# Designing a minibinder against YgiN

An arginine on a strand of the bacterial quinol monooxygenase YgiN offers a binder both a backbone to pair with and a positive charge to match. YgiN is our target, and we start from a 65-residue minibinder. Every structure here is computed, and every outcome comes from rating a predicted interface, with nothing measured.

Target sequence: MGEVTLSGLLVCRSDEEVAAVEAHLRAHIELTRAEPGCLSFDVVRTEDPWVWRVDERFDGPAAFAAHQQRVAAGEWGAATKTVERRYSVRGL

Starting binder: SEEEKKEILKKAKEEGLKFINTQEIEVDGKEYEVYMFRDKNGKLVLFQRSASEEVFAKIIKYLMQ

Here is the predicted structure of the unmutated complex.
């Protein structure tokens, strides 16, 4: 009966990757926050201009899995496909 | 890598997580290591590095079936 959380980093290695994140992040956040079962979704730039901190909360594994499927099929995933993800998931 | 594994195991120990195993998952001809733990409440915790969103989604789908 517990929440599923994801935390981690988006790590860019070029200005091109930073530009891709900046161009698509707002829409990604808006779409994710509108998903059923999304309790919170935050992506915030760190002190390193190439790195964002990601914190996500979903009300259960089903909502988390649905989110993953939407992202993989969408423009955020395509536009940022080369950006390294260092993710940890808890509550599954 | 062994360096990444040591870092992940250190972080998990600091959180009080109990190690289960390392899952090796192949996606599009590449292997990805997923480090699996349980927290004190018996819930699963996974750590992974260097996967694209598409690959990450496939890893999650595999682990949840």
């Amino acid at each position: 009966m517990g929440e599923v959380t994801l935390s981690g980093l988006l790590v860019c290695r070029s200005d091109e990757e930073v530009a891709a994140v900046e161009a698509h992040l707002r829409a990604h956040i808006e779409l994710t926050r509108a998903e059923p079962g999304c309790l919170s979704f935050d992506v915030v730039r760190t002190e390193d201009p190439w790195v964002w901190r990601v914190d996500e909360r979903f009300d259960g594994p089903a909502a988390f899995a649905a989110h993953q499927q939407r992202v993989a099929a969408g423009e955020w995933g395509a536009a940022t496909k080369t950006v390294e993800r260092r993710y940890s998931v808890r509550g599954l | 890598s062994e360096e990444e594994k040591k870092e992940i195991l250190k972080k998990a120990k600091e959180e009080g997580l109990k190690f289960i195993n390392t899952q090796e998952i192949e996606v599009d001809g590449k292997e990805y290591e997923v480090y699996m733990f349980r927290d004190k409440n018996g819930k699963l915790v996974l750590f992974q590095r260097s996967a694209s969103e598409e690959v990450f989604a496939k890893i999650i789908k595999y682990l949840m079936q």

The binder's third strand, from L44 to S50, hydrogen bonds along the target's backbone from L92 back to that arginine, R85. On the binder's second helix, E53 forms a salt bridge with target R85, while binder F56, I60 and M64 cover the surface around target F64. Each candidate is compared with its parent, the best design so far.

## 1. Position 57

Problem: What is your call on A to K at position 57: keep, cut or indifferent?

Solution: Cut; predicted binding worsens sharply. A57, on the binder's second helix, rests against target Q68. With lysine the binder has no reliable placement, perhaps because a long, charged side chain cannot fit where a methyl group sits.

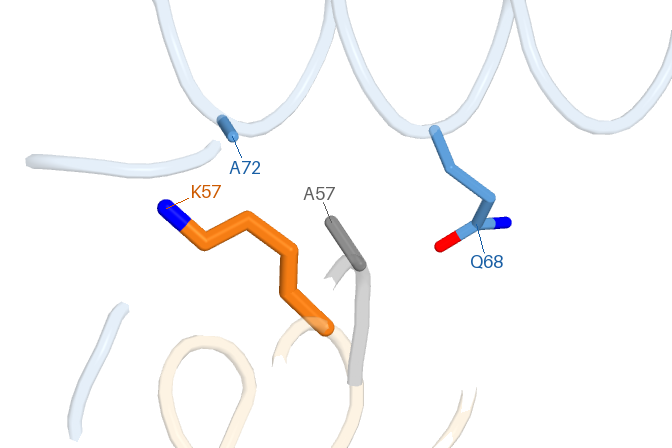
A to K at position 57, with the old side chain gray, the new one orange and target Q68 and A72 blue. Each close-up shows one of several predicted models, with close polar atoms joined by dashes; the text follows the consensus of the predictions, so the two can differ.

## 2. Position 51

Problem: Is A to K at position 51 deleterious to binding?

Solution: Yes, severely so in the prediction. A51 ends the binder's third strand and only grazes target R85. The candidate finds no dependable pose, possibly because lysine brings bulk and positive charge near that arginine.

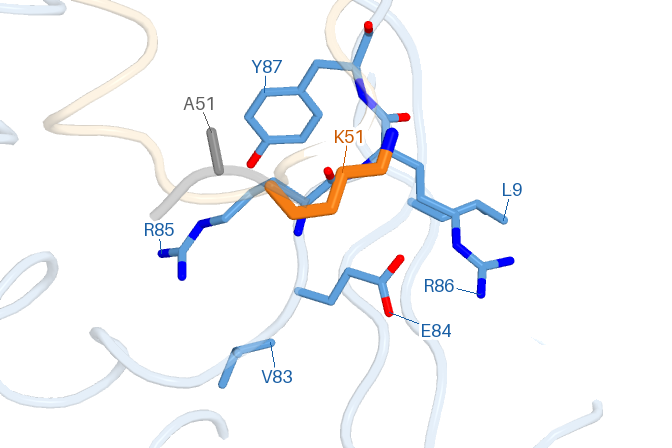
A to K at position 51, overlaid on the parent's pose near target E84, R85 and R86.

## 3. Position 44

Problem: Is L to S at position 44 worth synthesizing for tighter binding?

Solution: Yes, likely; predicted binding improves. In the binder's third strand, L44 makes backbone hydrogen bonds with target G91 and L92 and leans on the latter. Serine keeps only the G91 bond. Binder M64 now reaches target L92, while binder F56 leaves target V89. The smaller residue may let the target's tail settle against the helix. This candidate becomes the parent.

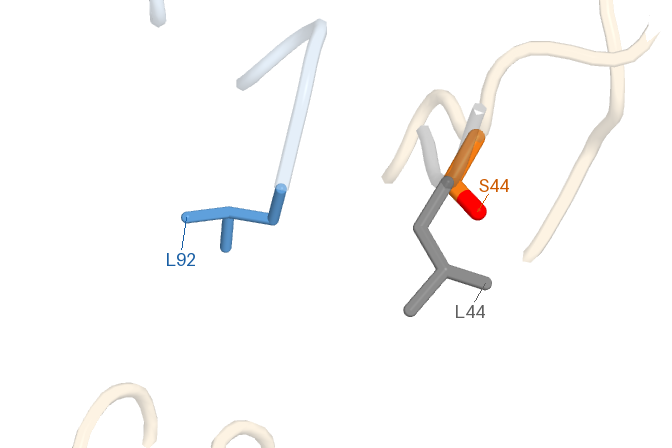
L to S at position 44, beside target L92.

## 4. Positions 51 and 57

Problem: With A to K at positions 51 and 57, does the binder hold on as well as before?

Solution: No, its predicted hold is far weaker. In the parent, A51 has a backbone hydrogen bond to target R85 and A57 meets target Q68. The candidate cannot be placed with confidence, as with each change alone.

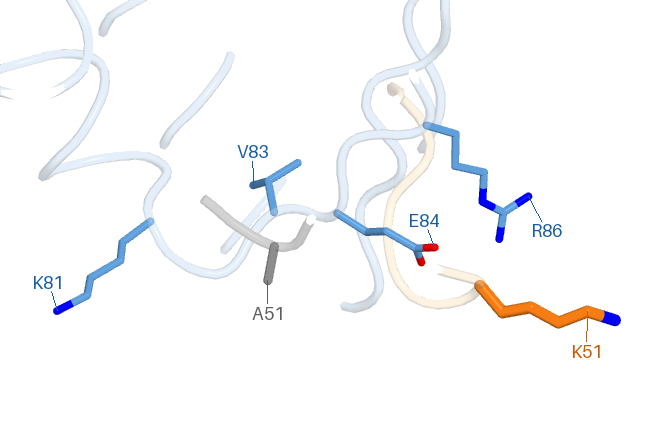
A to K at position 51, overlaid on the parent's pose near target K81, V83, E84 and R86.

## 5. Positions 50 and 52

Problem: Keep, cut or indifferent: S to M at position 50 with S to G at position 52?

Solution: Cut; modelled binding is much worse. Binder M50 keeps the strand's backbone bond to target R85 and adds packing against R85 and Y87. In the following loop, G52 trades serine's packing against target K81 for a backbone bond. Binder F56 regains target V89, but binder E53 loses a hydrogen bond to target W76. Methionine may crowd the glutamate's site, though this pair cannot separate the changes.

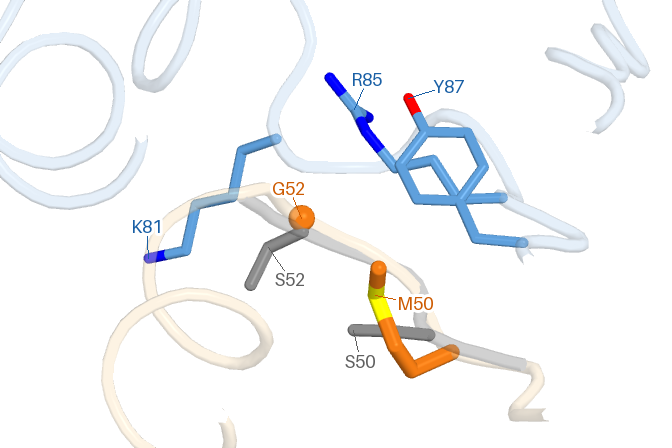
S to M at position 50 and S to G at position 52, with target K81, R85 and Y87.

## 6. Positions 21 and 52

Problem: Is N to K at position 21 with S to G at position 52 deleterious?

Solution: Yes, predicted binding falls. Position 21, on the binder's first strand, has no lasting target contact either way. Binder G52 merely brushes target T80, K81, V83 and R85. Binder A51 gains a backbone bond to target V83 and binder F56 regains target V89, but binder E53 loses its hydrogen bond to target Y87. These mixed shifts identify no clear cause.

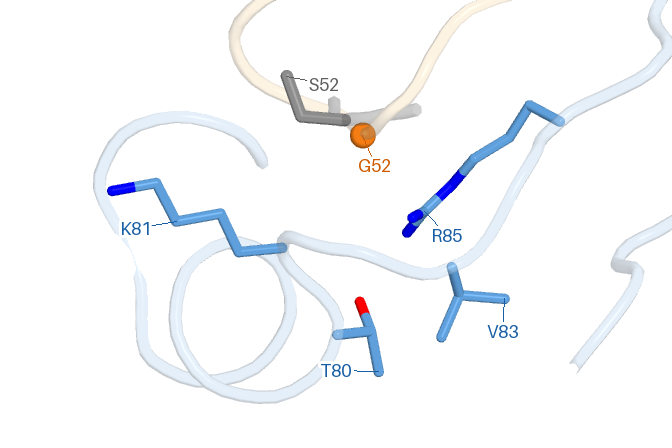
S to G at position 52, with target T80, K81, V83 and R85.

## 7. Positions 51 and 52

Problem: Would you synthesize A to K at position 51 with S to G at position 52?

Solution: Yes, it is expected to bind better. Binder K51 lies against target E84, whose charge complements it, and binder G52 makes backbone bonds with target K81 and V83. Binder I60 gains target L92, although binder E53 loses its bond to target Y87.

Both changes appear in earlier, poorer candidates, so the benefit seems to belong to the pair. Glycine's flexibility may let the strand pairing extend and turn lysine toward the glutamate. The new parent carries S44, K51 and G52.

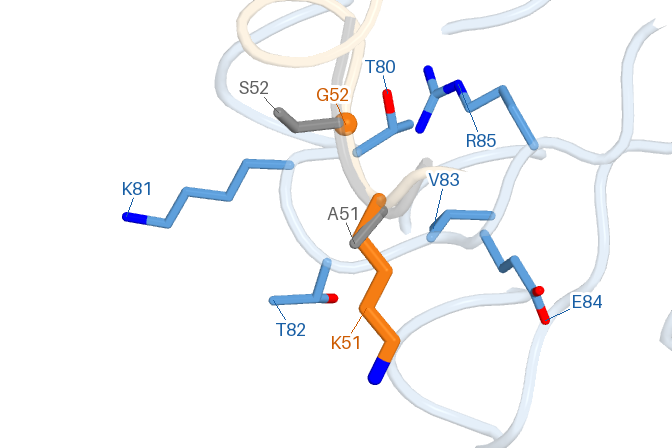
A to K at position 51 and S to G at position 52, with target T80 through R85.

## 8. Position 48

Problem: Does the binder hold on as well after Q to M at position 48?

Solution: No, far less well in the model. Binder Q48 pairs with the backbone of target Y87 in mid-strand, and methionine leaves the pose uncertain. Glutamine's polar amide may matter, but a backbone contact alone does not explain the loss.

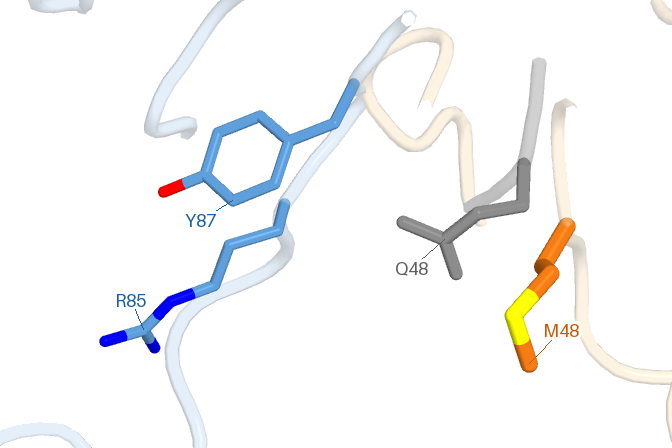
Q to M at position 48, overlaid on the parent's pose near target R85 and Y87.

## 9. Positions 50 and 57

Problem: What is your call on S to M at position 50 with A to K at position 57?

Solution: Cut; computed binding drops steeply. The parent's S50 pairs with target R85 and its A57 touches target Q68. Enlarging both gives no convincing complex, plausibly through crowding.

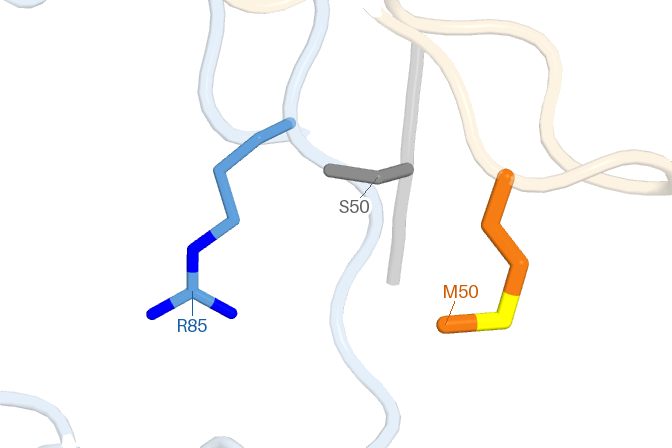
S to M at position 50, overlaid on the parent's pose beside target R85.

## 10. Positions 47 and 57

Problem: Does F to I at position 47 with A to K at position 57 harm binding?

Solution: Yes, the predicted harm is large. In the parent, strand residue F47 covers target S88 and A57 meets target Q68. The candidate has no settled pose. Because the lysine is damaging alone, we cannot judge isoleucine here.

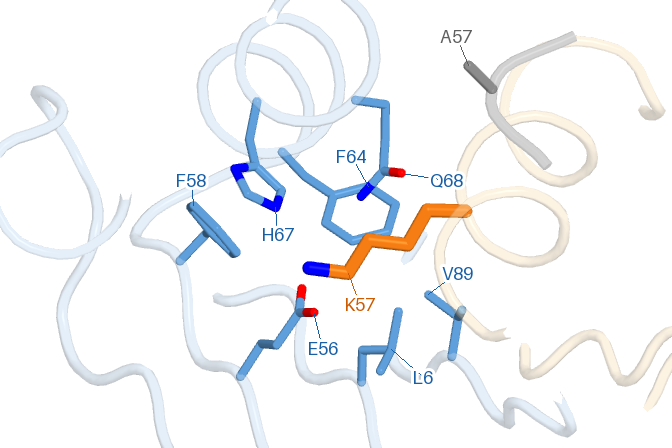
A to K at position 57, overlaid on the parent's pose with target F64, H67 and Q68.

## 11. Positions 47 and 50

Problem: Is F to I at position 47 with S to M at position 50 worth making?

Solution: No, it is predicted to bind far worse. These strand positions contact target S88 and R85 in the parent, and no trustworthy arrangement replaces that. Losing the flat ring, adding methionine's bulk, or both could be responsible.

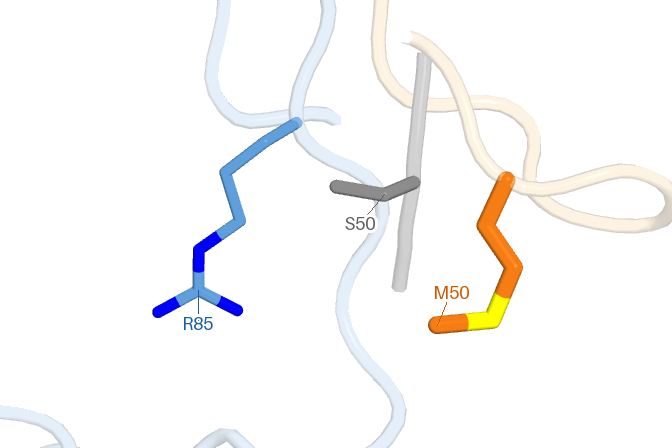
S to M at position 50, superimposed on the parent's pose near target R85.

## 12. Positions 47 and 49

Problem: Does the grip survive F to I at position 47 with R to H at position 49?

Solution: No, the modelled grip is much weaker. Binder F47 and R49 share a face of the strand, against target S88 and R86 respectively. Shorter side chains may cover these neighbors poorly, but the candidate's placement is too uncertain to tell.

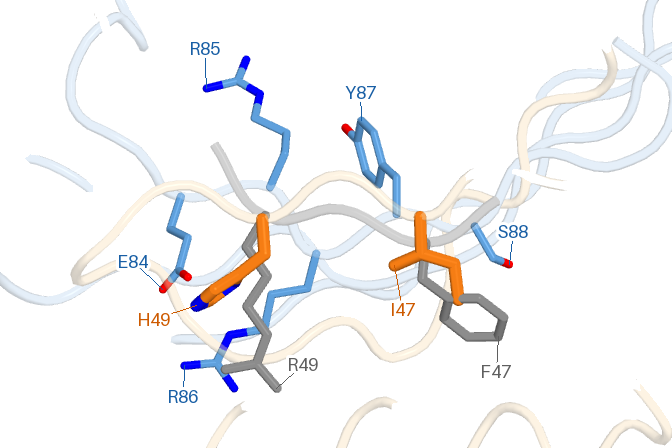
F to I at position 47 and R to H at position 49, overlaid on the parent's pose along target E84 through S88.

## 13. Position 54

Problem: Keep, cut or indifferent: E to I at position 54?

Solution: Cut; predicted binding is far poorer. Binder E54 only skims target A72, which hardly explains why the candidate lacks a reliable pose. Glutamate generally suits the first turn of a helix better than branched isoleucine, so the cost may lie within the binder.

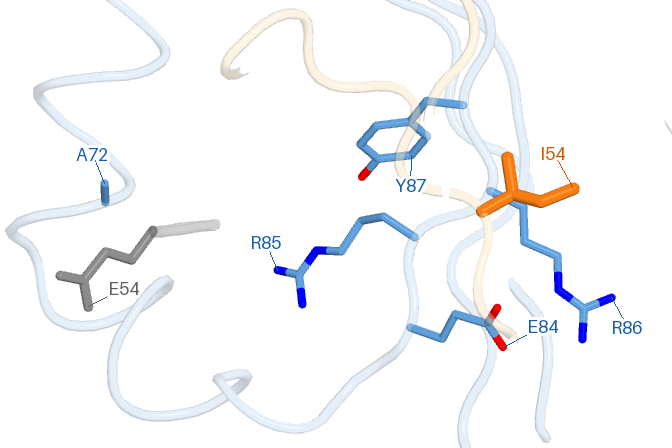
E to I at position 54, overlaid on the parent's pose with target A72 and E84 through Y87.

## 14. Position 57

Problem: Is A to K at position 57 deleterious in the current parent?

Solution: Yes, strongly, by prediction. Binder A57 still sits against target Q68, and lysine again leaves the complex unresolved. The changes in the strand and loop apparently make no extra room here.

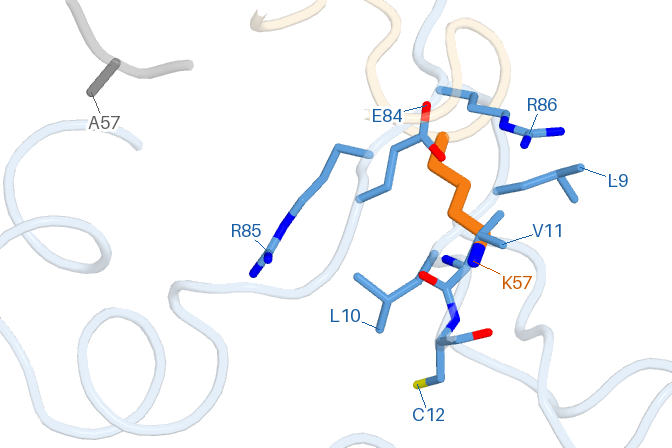
A to K at position 57, overlaid on the parent's pose with target L9 through C12 and E84 through R86.

## 15. Position 50

Problem: Is S to M at position 50 worth synthesizing alone?

Solution: No, expected binding is much worse. Binder S50 pairs with target R85, whereas the methionine candidate docks nowhere convincingly. This isolates the change and suggests that the position needs a small or polar side chain.

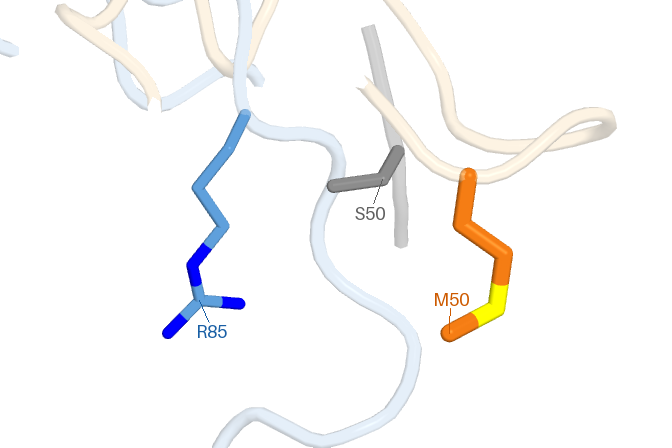
S to M at position 50, laid onto the parent's pose next to target R85.

## 16. Positions 44 and 57

Problem: With S to L at position 44 and A to K at position 57, does the binder hold on as well?

Solution: No, its computed hold is far poorer. The parent's S44 bonds to the backbone of target G91 and its A57 meets target Q68, while the candidate has no assured pose. Restoring leucine does not rescue the lysine.

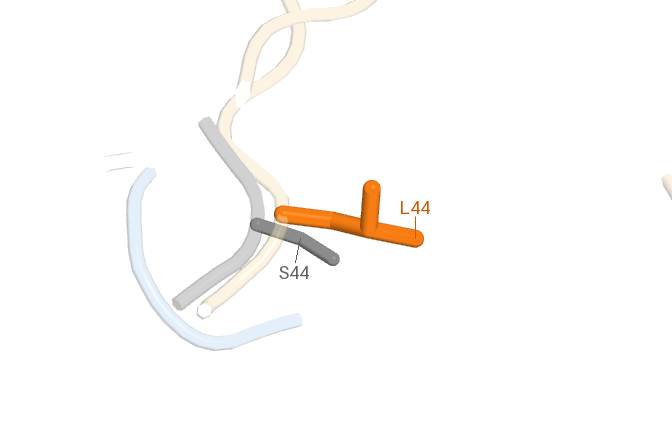
S to L at position 44, overlaid on the parent's pose with no target residue close enough to draw.

## 17. Position 49

Problem: What is your call on R to H at position 49?

Solution: Cut; predicted binding worsens greatly. Binder R49 lies against target R86 despite their like charges. Histidine removes that charge pairing and keeps the packing, so the contacts do not explain the result. An apparent repulsion is not always worth removing.

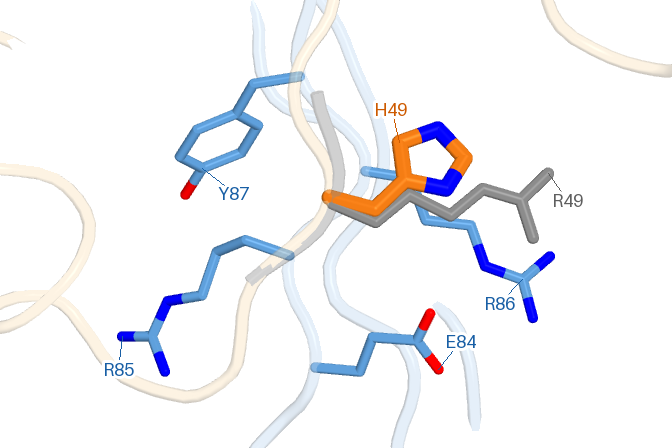
R to H at position 49, with target E84 through Y87.

## 18. Positions 48 and 57

Problem: Is Q to M at position 48 with A to K at position 57 deleterious?

Solution: Yes, the modelled loss is large. The parent's Q48 pairs with target Y87 and its A57 touches target Q68. The candidate cannot be reliably positioned, so neither change appears to compensate for the other.

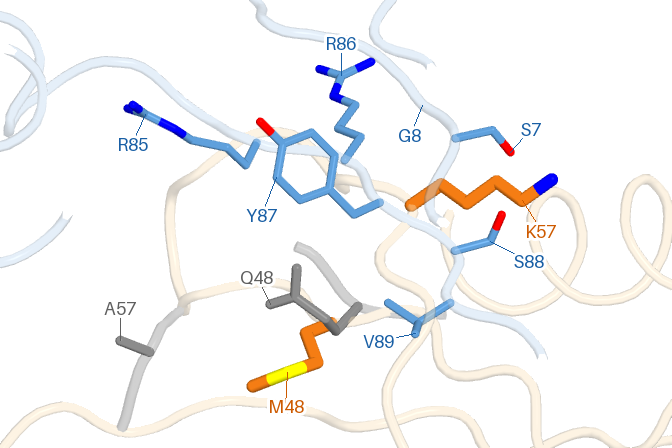
Q to M at position 48 and A to K at position 57, overlaid on the parent's pose with target R85 through V89.

## 19. Position 57

Problem: Would you make A to T at position 57 for tighter binding?

Solution: No, it is predicted to bind far worse. Threonine replaces alanine against target Q68, and no dependable complex emerges. Since threonine is uncharged, limited space is the simpler explanation for both it and lysine, though its branching may also strain the helix.

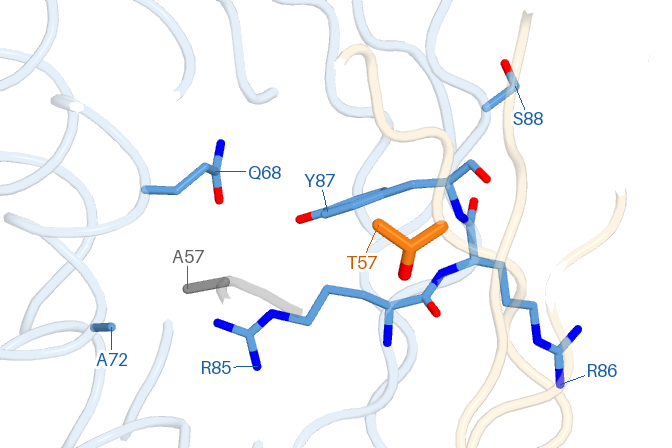
A to T at position 57, overlaid on the parent's pose with target Q68, A72 and R85 through S88.

## What this target wants

The best design is candidate 7, carrying L to S at position 44, A to K at position 51 and S to G at position 52. Its interface is confidently modelled, and its predicted binding is far better than the starting binder's.

Final binder: SEEEKKEILKKAKEEGLKFINTQEIEVDGKEYEVYMFRDKNGKSVLFQRSKGEEVFAKIIKYLMQ

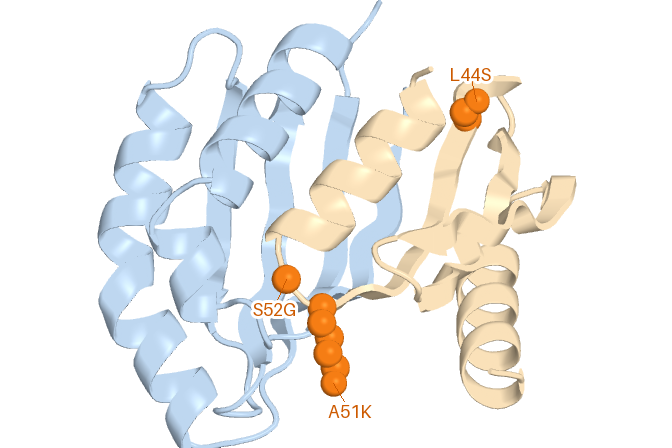
The final complex, with the target pale blue, the binder pale orange and the changed side chains as orange spheres.

The predictions favor a binder strand paired with the target's backbone from G91 to R85, with bonding extended to target V83 and K81. On the binder, they prefer small S44 to leucine, and K51 beside target E84 when flexible G52 comes with it. They also favor retaining polar Q48, long R49 and small S50. Aromatic F47 is a sensible residue to keep, although it is never changed alone.

On the helix, the modelled interface uses acidic E53 against target R85 and W76, and hydrophobic F56, I60 and M64 across the patch that includes target F64, Y87 and L92. That advice rests on contacts, since no candidate changes these residues.

The predictions argue against methionine at binder position 48 or 50, histidine at 49, lysine at 51 without the neighboring glycine, and isoleucine in place of E54. At binder position 57, facing target Q68, they favor keeping the side chain as small as alanine.